User: A tyrosine sits among charged and polar side chains at a largely helical site on the HI0074 family nucleotidyltransferase substrate binding protein from Treponema. What suits a binder here?

Target: MDNTQNIRWKQRFQNFEKAFLLLKEIVESKDDLSEYEAIVQEGIVQRFEYTFELAWKTLKDKMEFDGISFERISPKYVFKDAYKSKYIDDIDVWIEMTNSRNLMSHTYDSLKLPEILKNIKEEFYPEMLKIYNYFESEI

Starting minibinder: HDEDESEEELEQLEIERRASEFADQVAAAVQAGDKARVRELLREYEQADDALADFLHSAILGEVHQDPELAAEMRALYAAFLRRVQ

Computed backbone of the complex, before any changes:
């Protein structure tokens, strides 16, 4: 149990943690993410998106380690089971993050960027902080 | 509850399954320190169909983000994809 290198969810958590802490620093430094330069704003969205991928895969691995079996492996099905088993409190936010995954098709759509940044700051990041704290408590 | 899964939703689940399997290969190669294998997988990503490529981008970046050279290579491939599909 203490050898993180042999436990799959802990290996994924190490990678997730490095991505998340960089996202945390940039998101927490400003109350309004629209105050960043445009190139930084796009970087926040990209960093959020891959941090989200690492989060749901880490959650899946943790749930499998705890004995939960998945018939379908996708974010929405993982979050349904995670909510039922009380790994997460607010499934609606996690589903909204999943739907926002298509942000890359909108990276060059400046009309949606302010809304995405607001959602990251106000809804998505707080939920990701909760799951980070959960994983850290389980290490 | 299977009645709520449209043909479009089942197609999406298959794309996600394929993307997850590909990202796991990237993760294994990164964990092994095998950059040659990672670059081979990036070349395969470049040949992926448009739907899969869109789903794979963030998953691959998540696996390589700690290596600046590999992350930059992946970002360049995605930028090329976006120019092609725009």

Advisor: That tyrosine, target Y50, lies against binder S58, L61 and H65 in helix 3, while acidic binder residues pair with target R12, K57 and R72. All structures and binding outcomes here are computer predictions, not measurements.

User: What does the binder mutation A79L do?

Advisor: It scores far below the starting design. Binder A79, in helix 4, has no stable target contact, yet leucine leaves the binder's placement uncertain. The contacts don't explain why.

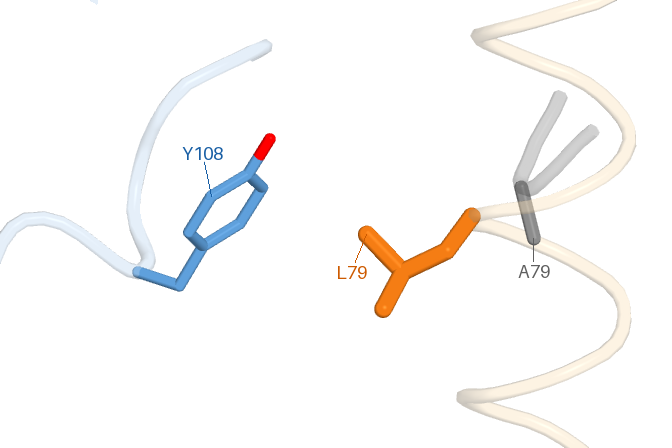
A79L is shown with target Y108, with the old side chain gray, the new one orange and the target blue. Each close-up shows one of several predicted models, with close polar atoms joined by dashes; the text counts only contacts that most of the models share.

User: And Q66L?

Advisor: This variant is predicted to bind far more weakly than the start. The binder's loop glutamine hydrogen-bonds to target N15 and K18. Leucine's side chain cannot, which may be why no reliable binding mode emerges.

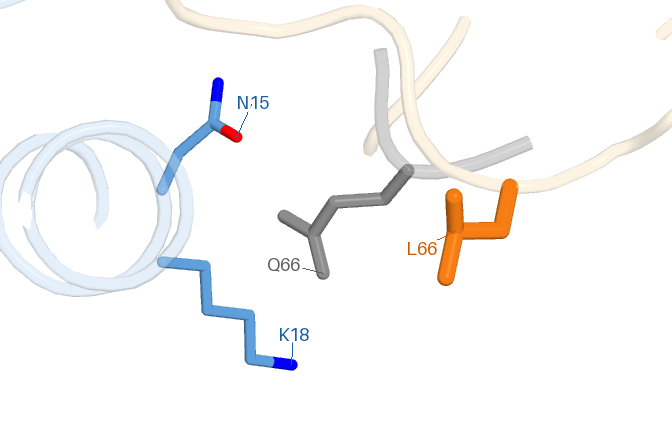
Q66L is overlaid on the earlier pose with target N15 and K18.

User: What about S20E?

Advisor: It is expected to hurt badly. Binder S20, in helix 1, hydrogen-bonds to target K57. Glutamate offers a complementary charge, but the complex becomes uncertain, perhaps because the longer side chain fits poorly.

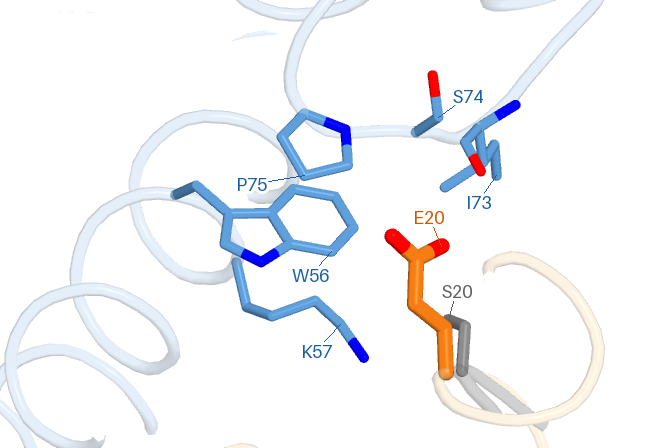
S20E is overlaid on the earlier pose near target W56 and K57.

User: How does F55R fare?

Advisor: It is predicted to bind more tightly and becomes the current lead. In helix 3, arginine rests against target R101 as phenylalanine does, and adds a salt bridge to target E53. That pairing probably outweighs having two positive charges close together.

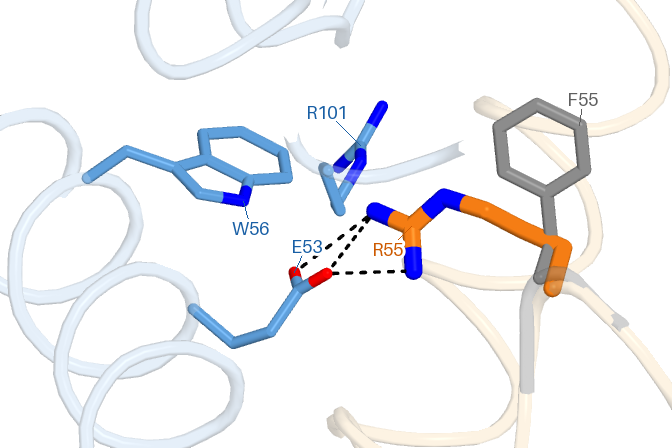
F55R appears with target E53, W56 and R101.

User: What if E63A is added?

Advisor: The variant scores far below the current lead. Binder E63, in helix 3, forms a salt bridge with target R12, whereas alanine only grazes target N15. The charge pair appears important.

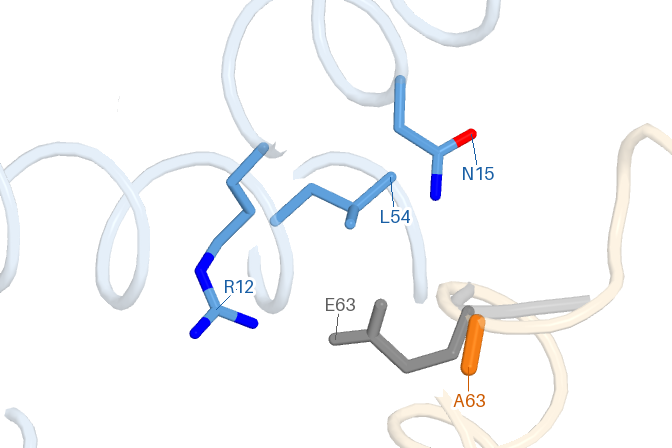
E63A appears with target R12, N15 and L54.

User: And E5F/L13S/D24W?

Advisor: Together they are expected to hurt greatly. In the binder's opening loop, F5 lies against target Y77, giving up a hydrogen bond there and a salt bridge to target R72. In helix 1, S13 loses leucine's packing on both, and W24 trades salt bridges with target R12 and K57 for contact with R8. Any of these losses could contribute.

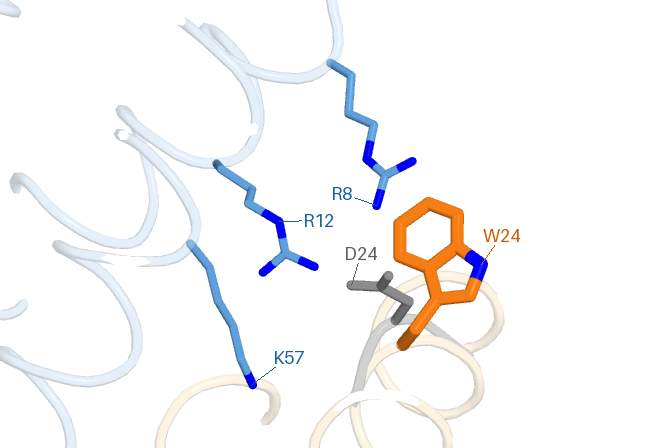
D24W appears with target R8, R12 and K57.

User: What does S58N do?

Advisor: It scores above the current lead and is carried forward with F55R. In helix 3, serine hydrogen-bonds to target E53; asparagine bonds to target E49 instead and also touches Y50. Its extra reach may improve the fit.

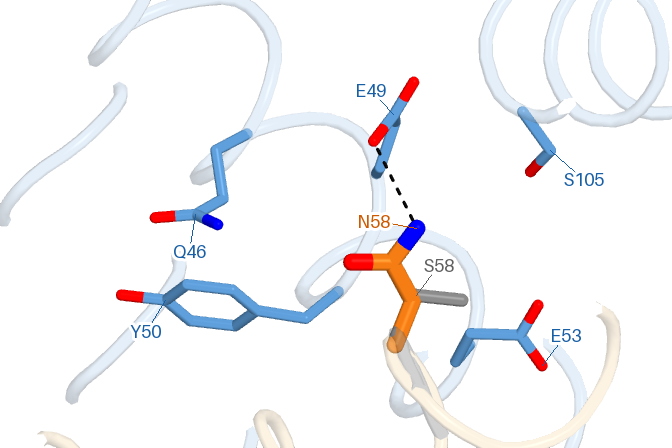
S58N appears with target E49, Y50 and E53.

User: How about R55K/A59G/H65Y?

Advisor: This helix 3 variant is predicted to bind much more weakly. Binder K55 keeps the bridge to target E53, but G59 loses alanine's light touch there and may loosen the helix. Y65 gives up histidine's hydrogen bonds to target N15 and its packing against K18, A19 and Y50. The whole binder shifts, and no single mutation can be blamed.

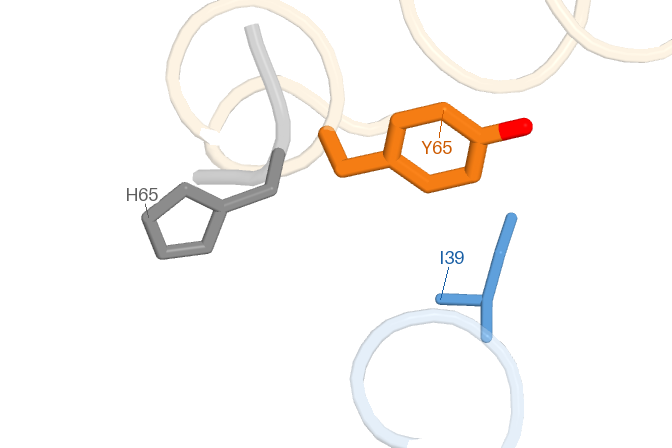
H65Y appears with target I39, with the old binder overlaid on the new pose.

User: And D54F/E63T/R75Q?

Advisor: It scores far below the current lead, with no dependable docking. The original residues, in helices 3 and 4, bond to target H106, R12 and Q46 respectively. Given E63A, losing the R12 salt bridge plausibly contributes.

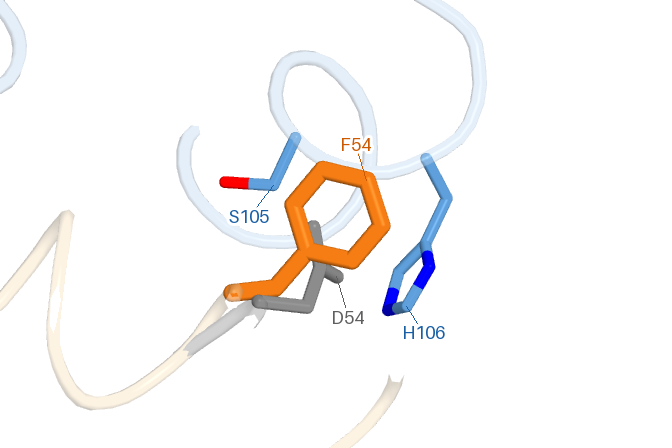
D54F is overlaid on the earlier pose with target S105 and H106.

User: What happens with H57Y/L61I/G62F?

Advisor: These mutations are expected to hurt severely, and the binder's position becomes unclear. In the current lead's helix 3, H57 brushes target S105, L61 sits against target Q46 and Y50, and the G62 backbone bonds to target N15. Phenylalanine may crowd that close approach.

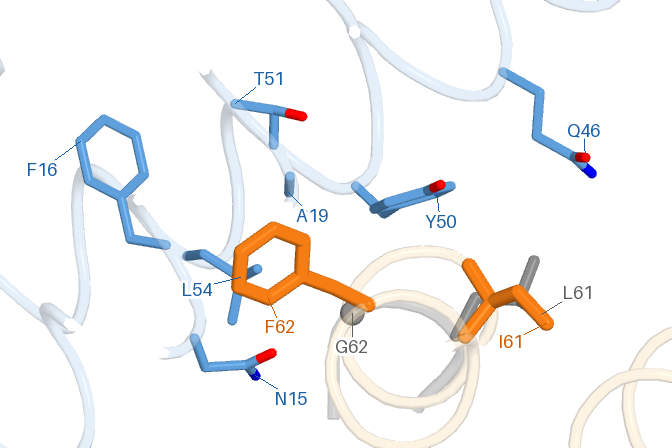
G62F and L61I are overlaid on the earlier pose near target N15, Q46 and Y50.

User: And L10D/N58S/G62A?

Advisor: This scores far below the current lead. Binder position 10, in helix 1, has no lasting target contact either way. S58 returns its hydrogen bond to target E53, and A62 puts a methyl against target Y50 and L54. Binder H65 loses its bond to the target N15 backbone, hinting at a disturbed fit.

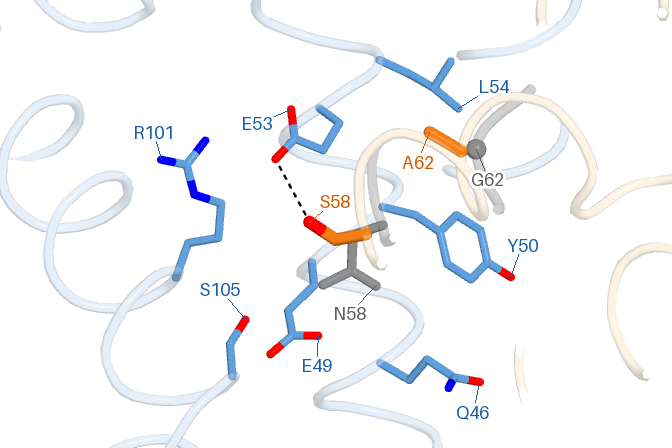
N58S and G62A appear with target E49, Y50, E53 and L54.

User: What about S20Y?

Advisor: It is predicted to bind far more weakly. Serine's hydrogen bonds to target K57 give way to an unresolved binding mode. As with glutamate, size may be the problem.

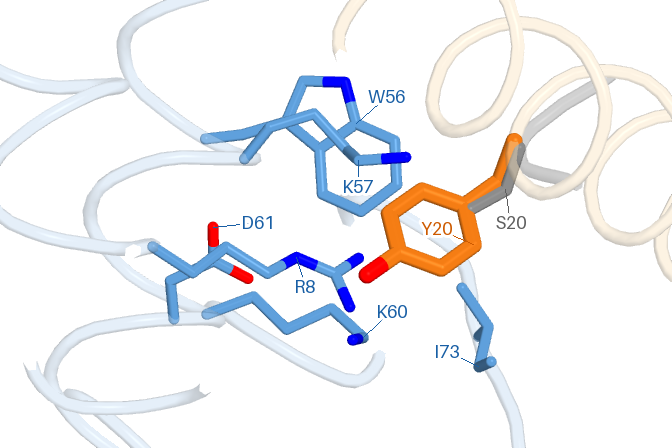
S20Y is overlaid on the earlier pose near target W56, K57 and K60.

User: How does E5L/A23S/N58S fare?

Advisor: The combination is expected to help and becomes the current lead, retaining R55. In helix 1, S23 gains a hydrogen bond to target K57 that alanine lacks. Binder L5 only skims target R72 and Y77, losing glutamate's bonds, and S58 touches target E49 without asparagine's hydrogen bond. The new K57 bond may offset these losses, but no variant isolates it.

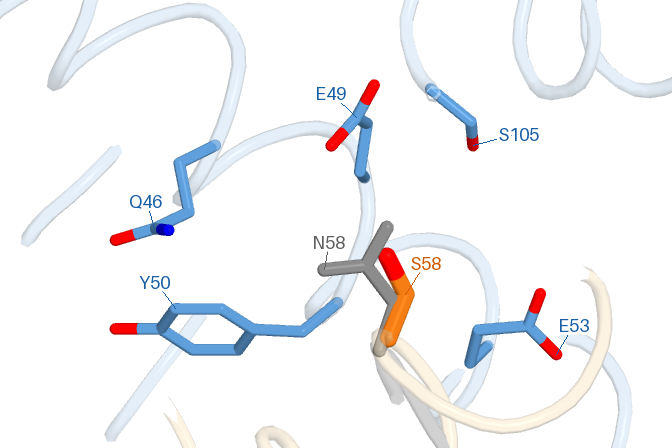
N58S appears with target E49, Y50 and E53.

User: And D24I/Q31H/Q66F?

Advisor: It scores far below the current lead and cannot be placed reliably. Binder D24 pairs with target R12 and K57, helix 1 neighbour Q31 touches target Q11, and Q66 hydrogen-bonds to target N15. Hydrophobic side chains at 24 and 66 cannot supply those polar links, a likely cost.

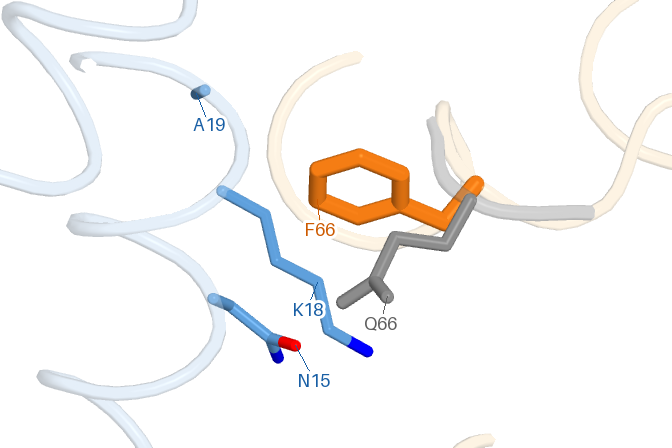
Q66F appears with target N15, K18 and A19.

User: What does R55F/A59S/L61V do?

Advisor: It is expected to hurt considerably. Binder F55 loses the salt bridge to target E53, S59 only brushes that glutamate where alanine nestles against it, and the shorter V61 keeps target Y50 but loses Q46. The result fits arginine's earlier advantage, though all three may matter.

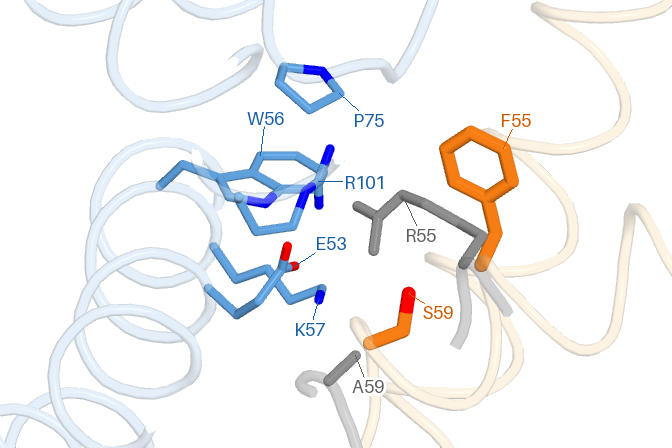
R55F and A59S appear with target E53, K57 and R101.

User: And A27S?

Advisor: It scores about level with the current lead and is not kept. Either side chain at this helix 1 position scarcely reaches target R12, so the hydroxyl seems to add little.

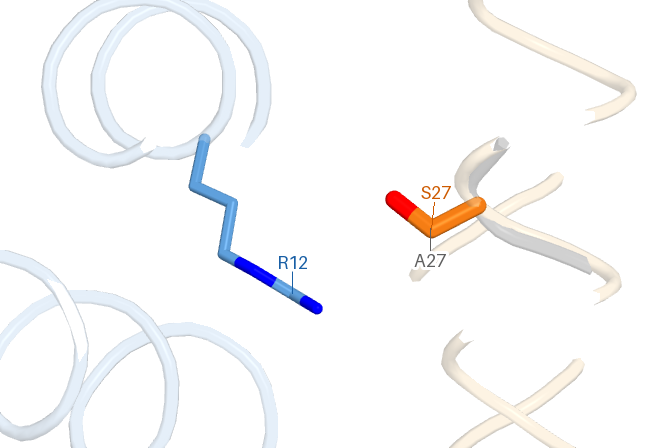
A27S appears with target R12.

User: What about S20E/L61M/Q66L?

Advisor: This variant is predicted to bind more weakly. Binder E20 swaps hydrogen bonds to target K57 for a salt bridge to K60, M61 keeps target Y50 but loses Q46, and L66 keeps target K18 but loses N15. The contacts don't explain why the drop is milder than for S20E or Q66L alone in the starting design.

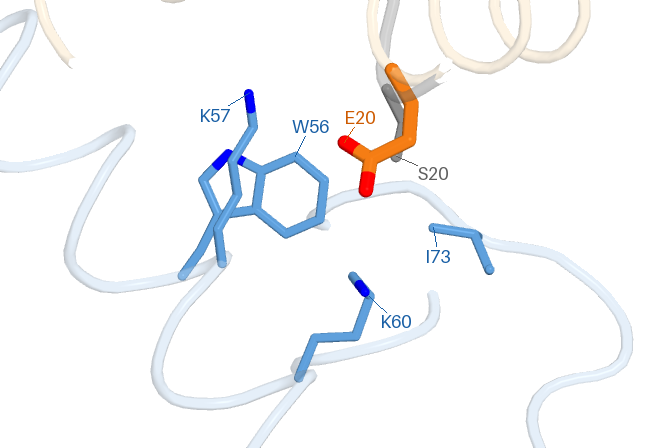
S20E appears with target K57 and K60.

User: And G62A alone?

Advisor: It scores below the current lead. The backbone bond to target N15 survives, and the methyl adds contact with target Y50 and L54. Alongside the phenylalanine variant, this suggests there is little room for a side chain.

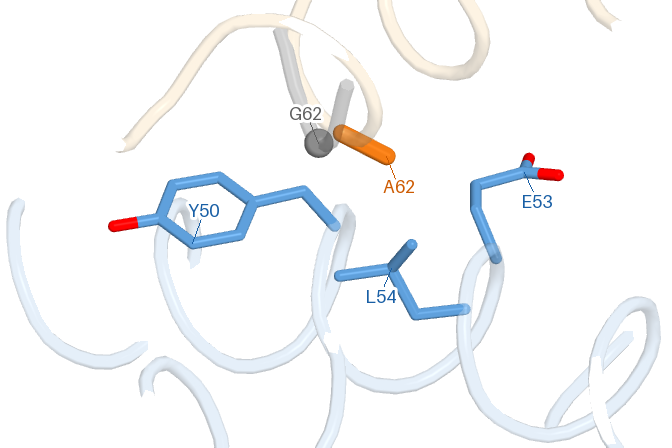
G62A appears with target Y50, E53 and L54.

User: Which design ranks highest overall?

Advisor: The one carrying E5L/A23S/F55R, with position 58 back to serine. It scores far above the start, and its interface is confidently modelled.

Sequence: HDEDLSEEELEQLEIERRASEFSDQVAAAVQAGDKARVRELLREYEQADDALADRLHSAILGEVHQDPELAAEMRALYAAFLRRVQ

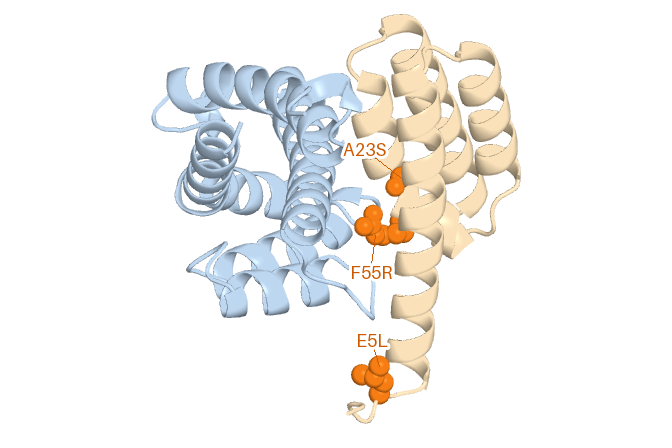
The whole complex shows the target in pale blue and the binder in pale orange, with side chains changed from the start as orange spheres.

User: What does this target want from a binder?

Advisor: The predictions favor a close-fitting helix 3 surrounded by matched polar contacts. Binder L61 and H65 cover target Y50, with glycine at 62 apparently leaving room. Arginine at binder position 55 pairs with target E53, while acids at 24 and 63 meet target R12. Small hydroxyl side chains at binder positions 20 and 23 reach target K57, and glutamine at 66 bonds to target N15. Support for positions 23, 24, 61 and 65 comes only from contacts and combined mutations. Position 58 accepts serine or asparagine, with asparagine ahead in the direct comparison.

The predictions disfavor added bulk at binder positions 20, 62 and 79, and hydrophobic replacements for the charged or polar side chains at 24, 55, 63 and 66.